# Substitutions in a nanobody against a bacterial SMI1/KNR4 family protein

Target sequence: MEQLLTKTELPEWFSYPRKFLRIVEQNLLNFDPWIILEGERLRDHYTGLKKRYPYRDIVPFARREDNDDIMCWDKNNPHEVIIIHDFASEGYEYVGKFDSFWDWIRAAVEATIEYDE

Starting nanobody (VHH): EVQLVESGGGLVQAGGSLRLSCAASGFLFKFWVMGWYRQAPGKQRVVVASINNNDITTYSNSVKGRFTISRDNAKNTVYLQMNSLKPEDTAVYYCAKARQFGPPRSTGDVVYWGQGTQVTVSS

In silico complex, binder last:
């Protein structure tokens, strides 16, 4: 099974940013409580989000392990990353956003640092 | 070192207003959910208001329409504008940095607290 979604699995509007691919290539996948999704888990989340929120054009890339928050790229805002609270009722799933993938990385590292607080 | 320093508390007559400020340092303020909690004498500390990193706000039912939370990311500061104050608003008010990105609901949702500022509303 491929680590990430393949070109045939991905929607036409999306290709992985080089910045994200670099993080994955360096095996920087665990920012407990955040984890970058890969393999079967990635596909399960992608399929689930399409079923639950079919009106959204999103591609997941990370999840929080202590709740159901999922980080996604968004067709409508391609330079941002958004937080979807999975399993929320339709219309209540949007939690917020970061202005870039790197802003999320900074926040994810900070969450890892506070884990022992 | 994370620090949250509240100011702006005091004594005010019922119907009056106060503006609380919380100066934050030691973390990436603009990315996090901030909140105001309060603790009345002999009561549990409860959430009053929260604001996420995108200015989405949540209020407890007891303060909706009277209180406004806001933030200034350039100054690393969160505010609580408190209008139409009532004696039951008397409490120590605490600035809080939330653990997660959803609205905080309990004290378990808070990772850092300020030391608090007293608000007293007289009849």
């Amino acid at each position: 099974m491929e680590q990430l979604l393949t070109k045939t699995e991905l929607p036409e509007w999306f290709s992985y940013p080089r910045k994200f691919l670099r993080i994955v290539e360096q095996n920087l996948l665990n920012f407990d409580p955040w984890i970058i999704l890969e393999g079967e888990r990635l596909r399960d989340h992608y399929t689930g989000l399409k079923k639950r929120y079919p009106y959204r054009d999103i591609v997941p890339f990370a999840r929080r392990e202590d709740n159901d928050d999922i980080m996604c790229w968004d067709k409508n805002n391609p330079h941002e990353v958004i937080i979807i609270h999975d399993f929320a009722s339709e219309g209540y799933e949007y939690v917020g956003k970061f202005d870039s993938f790197w802003d999320w990385i900074r926040a994810a590292v900070e969450a890892t640092i506070e884990y022992d607080e | 070192e994370v620090q949250l320093v509240e100011s702006g508390g005091g004594l005010v007559q019922a119907g009056g207003s106060l503006r609380l400020s919380c100066a934050a340092s030691g973390f990436l303020f603009k990315f996090w959910v901030m909140g105001w909690y309060r603790q009345a004498p002999g009561k549990q500390r409860v959430v009053v208001a929260s604001i996420n990193n995108n200015d989405i706000t949540t209020y407890s039912n007891s303060v909706k329409g009277r209180f406004t939370i806001s933030r200034d990311n350039a100054k690393n500061t969160v505010y609580l504008q408190m209008n139409s104050l009532k004696p039951e608003d008397t409490a120590v008010y605490y600035c809080a940095k939330a653990r997660q990105f959803g609205p905080p609901r309990s004290t378990g949702d808070v990772v850092y607290w300020g030391q608090g500022t007293q608000v007293t509303v007289s009849s």

The site combines a helical face of the target, running from D103 to E114, with strand residues that include W34, R64, I83 and V95 to F98. The binder's CDR1 lies against the helix, CDR2 hydrogen-bonds to strand backbone, and CDR3 reaches both regions.

All structures and binding outcomes here are computed predictions, not measurements. Numbering is sequential along each chain and follows no antibody scheme. Each step modifies the parent sequence, the best binder so far, and its substitutions are discarded unless stated otherwise.

## Step 1: Q100->Y and V111->A

Judged against the starting sequence, this variant's predicted hold on the target is firmer. In CDR3, Q100 hydrogen-bonds to target N67, whereas the tyrosine rests against target R64, D66 and N67. Binder position 111 still touches target E114 as alanine. The ring's broader surface may help, though the two effects cannot be separated. Both substitutions are kept.

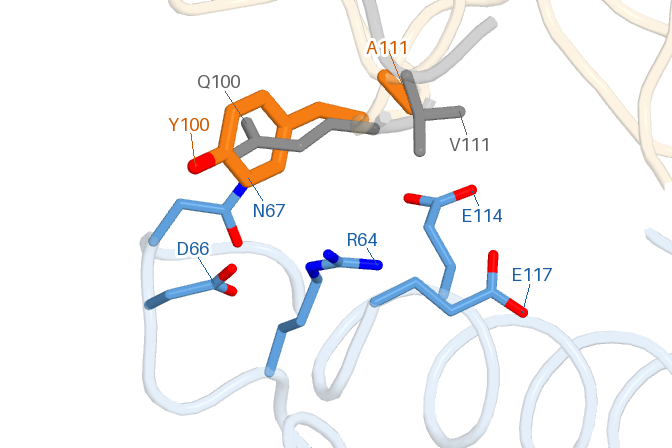
Q100->Y and V111->A near target R64, D66, N67 and E114, with old side chains gray, new ones orange and target residues blue. Throughout, dashed lines are the polar contacts of just the one model drawn; the text counts only contacts that most of the models share.

## Step 2: F27->K and N53->W

These changes bring a steep decline in predicted binding. In the parent sequence, F27 of CDR1 grazes target E110, and N53 of CDR2 hydrogen-bonds to the backbone of target K97. The variant cannot be placed reliably, so crowding by tryptophan is only a guess.

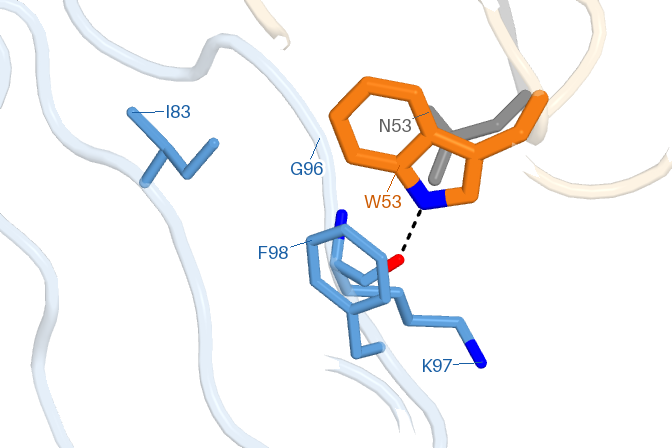
N53->W beside target I83, G96, K97 and F98.

## Step 3: L28->F and A111->N

If this pair is introduced, the prediction is impaired binding. Binder F28 keeps leucine's backbone hydrogen bond and packing with target E110, and also meets target R106. Binder N111 trades packing against target E114 for a hydrogen bond. These contacts do not explain the decline.

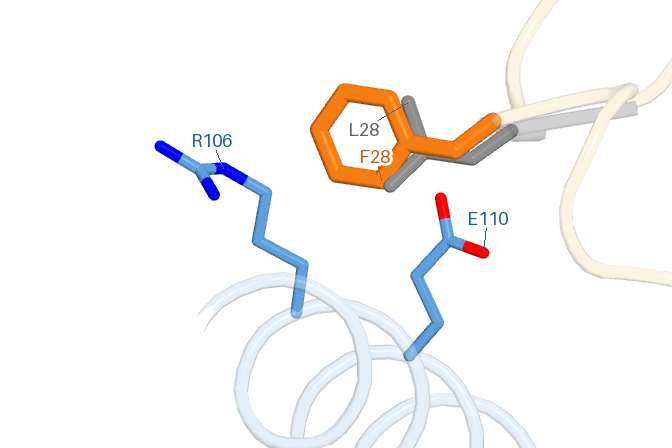
L28->F beside target R106 and E110.

## Step 4: F31->W and N53->Q

This pair is expected to weaken the complex greatly. In CDR1, F31 lies against target F98, D103 and R106; tryptophan exchanges R106 for A107. Binder Q53 preserves the bond to target K97. Elsewhere, binder W32 loses target A107, and binder A111 and Y112 lose target E114, suggesting that the added bulk shifts the binder on the helix.

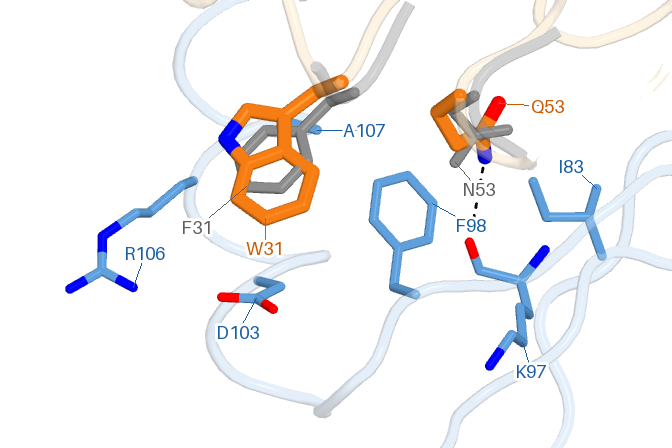
F31->W and N53->Q with target K97, F98, D103, R106 and A107.

## Step 5: F31->M

With methionine here, predicted affinity is diminished. It still reaches target F98 and D103 but gives up R106. A flexible chain probably fills this space between strand and helix less well than a flat phenyl ring.

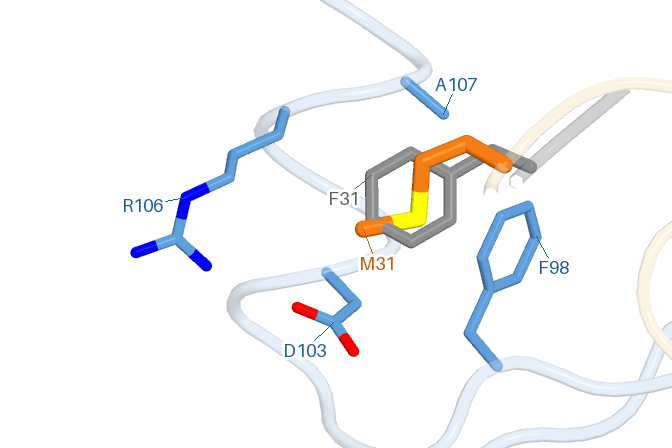
F31->M among target F98, D103, R106 and A107.

## Step 6: N53->L and Y100->G

Compared with the parent sequence, the modelled hold is firmer. Binder position 53 exchanges its hydrogen bond to the backbone of target K97 for nonpolar contact with target F98. Binder G100 only brushes target R64, giving up the tyrosine's packing. Leucine against an aromatic ring is a plausible gain, but glycine may also relax CDR3. Both are carried forward.

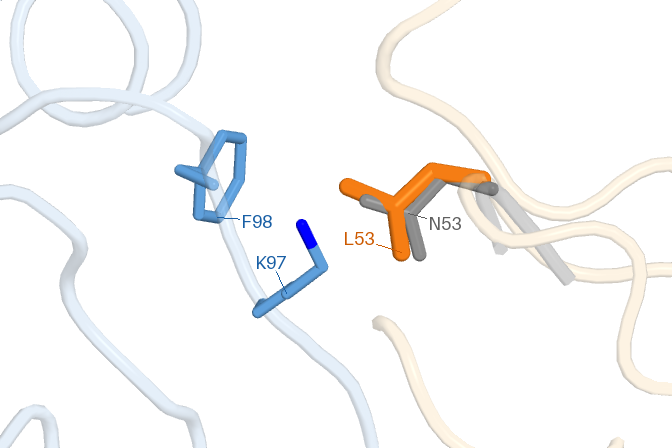
N53->L beside target K97 and F98.

## Step 7: R99->K

This change leaves predicted binding about the same. Binder residue 99 hydrogen-bonds to target R64 through its own backbone, which lysine supplies equally well. The parent sequence keeps arginine.

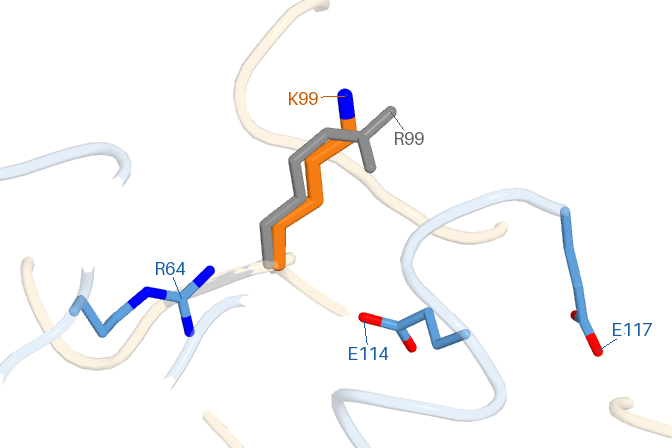
R99->K with target R64, E114 and E117.

## Step 8: W32->L and L53->I

If both are introduced, computed binding is severely impaired. Binder W32 covers target A107, E110 and A111 and hydrogen-bonds to E110; leucine makes no lasting contact. Binder I53 still meets target F98. The backbone bonds from binder L28 and R99 disappear, and binder E1 approaches the like-charged target E117. Losing the indole is the likelier cause, though it is not isolated.

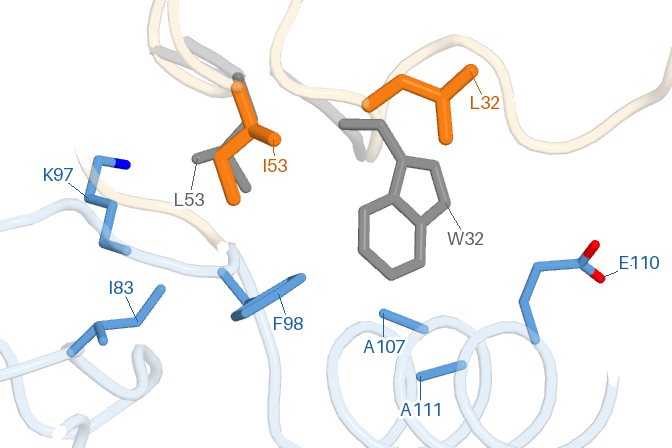
W32->L and L53->I with target F98, A107, E110 and A111.

## Step 9: W32->N and N54->W

Expect a much weaker complex from this pair. No dependable binding geometry emerges. Asparagine is probably too small to cover the helix as binder W32 does, while tryptophan may not fit where binder N54 bonds to the backbone of target K97.

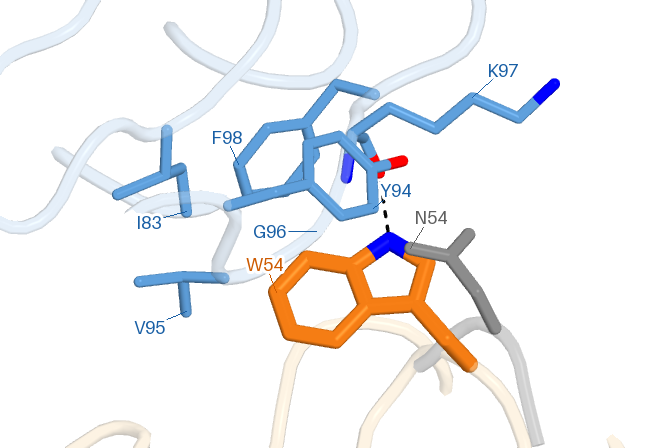
N54->W near target I83 and Y94 to F98.

## Step 10: F31->D and N54->L

Predicted affinity falls far below that of the parent sequence, and the variant's placement is uncertain. Aspartate would put negative charge near target D103, where the binder had a ring. Leucine's side chain cannot hydrogen-bond to the backbone of target K97. Either could matter.

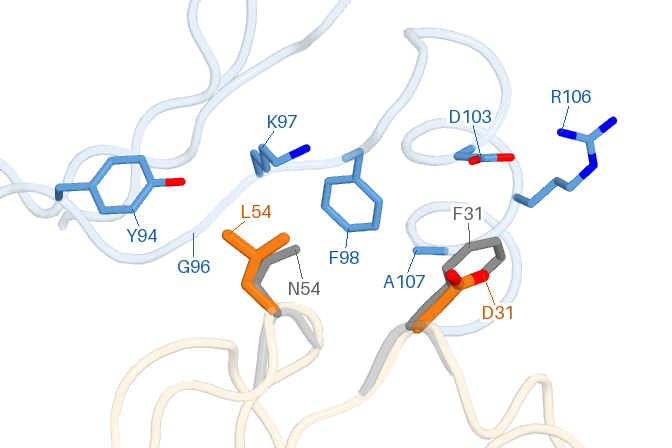
F31->D and N54->L laid onto the earlier design's pose, near target K97, F98, D103 and R106.

## Step 11: L53->F and R99->S

Against the parent sequence, the predicted hold is far looser, with no trustworthy arrangement of the chains. Phenylalanine may be too bulky where binder L53 meets target F98. Serine could in principle keep the backbone bond to target R64, but might alter the shape of CDR3.

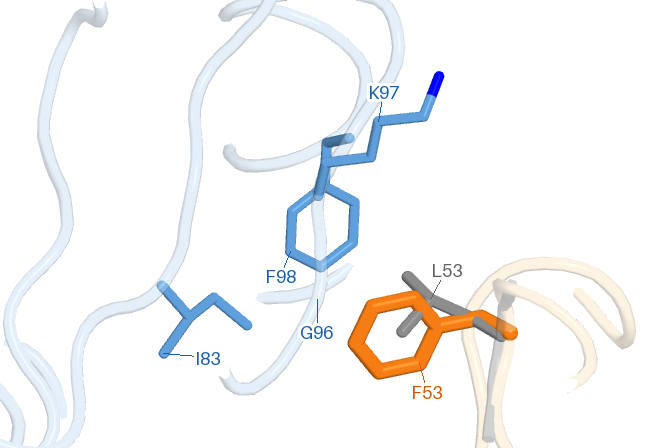
L53->F beside target I83, G96, K97 and F98.

## Step 12: L28->W and W32->N

Making these changes in CDR1 sharply lowers computed binding. Binder L28 ordinarily rests on target R106 and E110, with W32 further along the same helix. The new contacts cannot be established, but enlarging one side chain while shrinking the other may spoil the loop's fit.

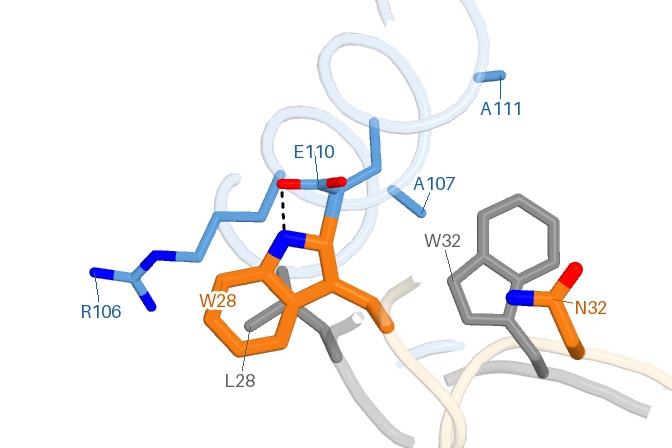
L28->W and W32->N with target R106, A107, E110 and A111.

## Step 13: F27->R and N52->F

If these are introduced, binding is predicted to suffer badly, and the binder finds no convincing position. Binder F27 has only a glancing contact with target E110, whereas N52 hydrogen-bonds to the backbone of target V95. A phenyl ring cannot make that bond, which may contribute.

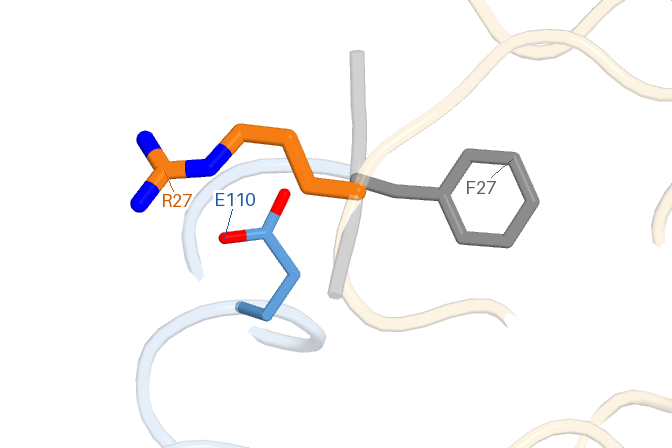
F27->R beside target E110.

## Step 14: W32->K and N52->E

This pair is expected to destabilize the complex severely. Its geometry is unresolved. Lysine might pair with target E110 but would cover target A107 and A111 poorly. Glutamate lacks the amide donor that binder N52 can offer the backbone of target V95.

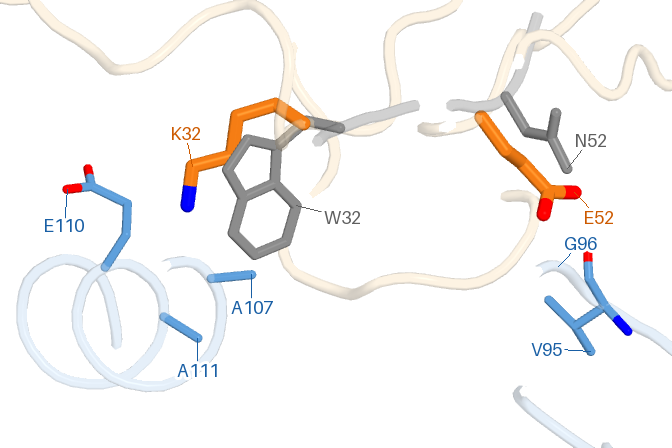
W32->K and N52->E with target V95, A107, E110 and A111.

## Step 15: A98->G

Predicted affinity improves over the parent sequence. Neither residue at binder position 98 touches the target consistently, yet binder F101 now reaches target A107 in addition to W34, I83 and F98. Glycine's backbone freedom may let CDR3 settle closer. The substitution is kept.

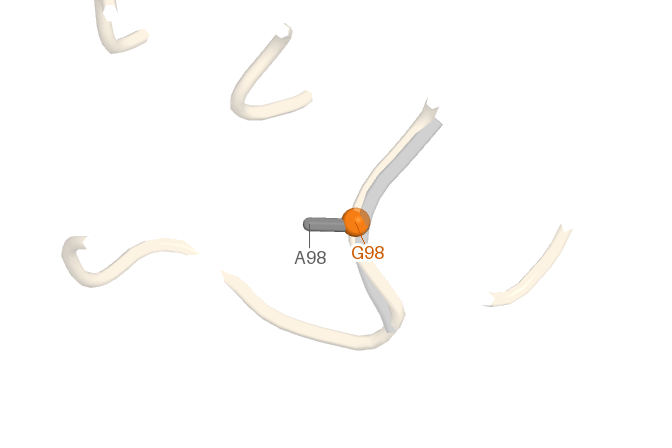
A98->G, with no target residue close enough to be drawn.

## Step 16: N54->T

With threonine, the modelled grip is far looser than the parent sequence's. It keeps the bond to the backbone of target K97 and even packs against that residue, but binder F101 loses target A107. Branching near the backbone may shift the binder, although the contacts hardly explain so large a drop.

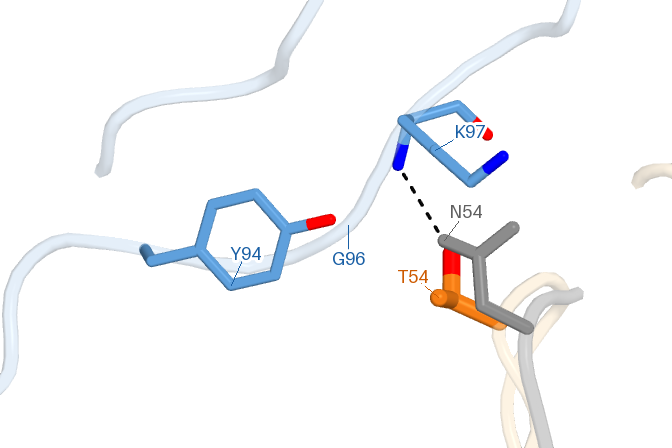
N54->T beside target Y94, G96 and K97.

## Step 17: F31->R and W32->R

Changing both rings to arginine produces a large decline in predicted binding, and no credible docking results. Charged side chains probably suit target F98, A107 and A111 poorly, despite the acidic residues nearby.

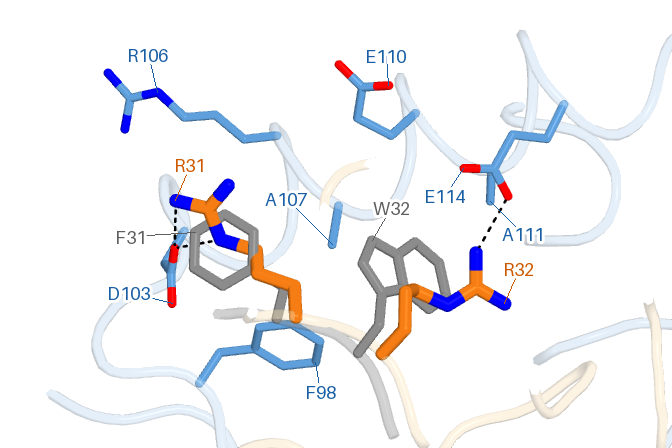
F31->R and W32->R with target F98, D103, R106, A107, E110 and A111.

## Step 18: L28->H and W32->M

If this pair is introduced, the computed verdict is severe impairment. Binder H28 only skims target R106 and E110. Binder M32 touches E110 but lacks tryptophan's hydrogen bond and its contacts with the target alanines. Binder F31 also loses target A107, and binder A111 loses target E114, suggesting a general loosening along the helix.

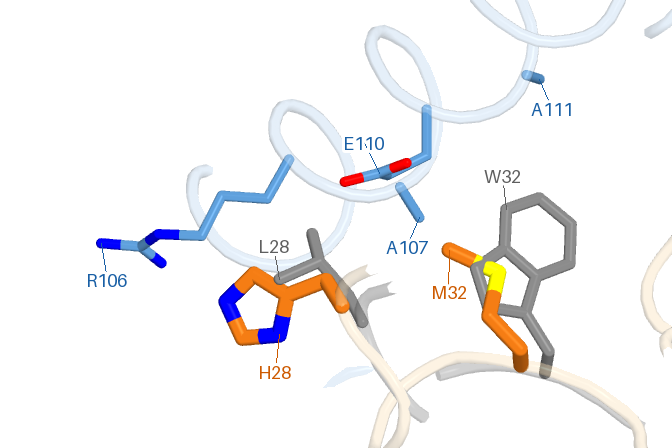
L28->H and W32->M with target R106, A107, E110 and A111.

## The resulting design

The best design comes from step 15 and is predicted to bind far better than the start, with a confidently modelled interface. Its net substitutions are N53->L, A98->G, Q100->G and V111->A.

Final sequence: EVQLVESGGGLVQAGGSLRLSCAASGFLFKFWVMGWYRQAPGKQRVVVASINLNDITTYSNSVKGRFTISRDNAKNTVYLQMNSLKPEDTAVYYCAKGRGFGPPRSTGDVAYWGQGTQVTVSS

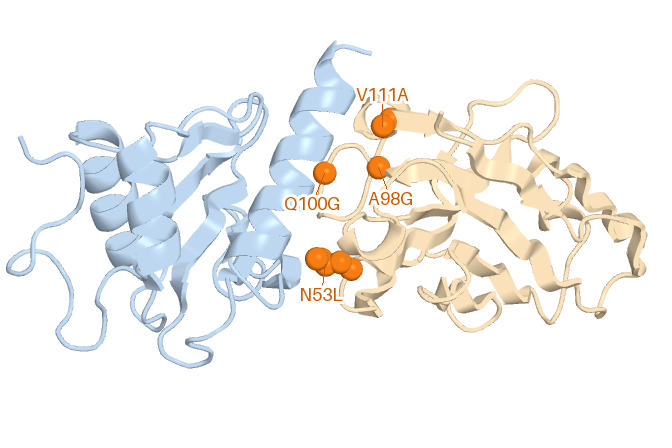
The whole final complex, with the target pale blue, the binder pale orange and side chains that differ from the start as orange spheres.

## What this target wants from a binder

On the helix, the predictions favor binder L28, F31 and W32. Leucine lies along target R106 and E110, phenylalanine spans target F98 and the helix, and tryptophan covers the target alanines while bonding to E110. Every variant lacking binder W32 fares far worse, although each carries a second substitution.

Along the strand, they favor small amides at binder 52 and 54 for hydrogen bonds to the target backbone, and leucine at 53 against target F98. Binder I56 adds contact with target Y94.

In CDR3, the favored design sets F101 against target W34, I83, F98 and A107, with glycines nearby at binder 98 and 100; only G98 is shown to help alone. The backbone of binder R99 bonds to target R64, while binder K97 forms a salt bridge with target E114, against which binder A111 and Y112 rest.

The predictions argue against methionine at binder 31 and threonine at 54. Less directly, from paired substitutions, they disfavor charge at 31 or 32, rings at 28, and aromatic side chains at 52 to 54.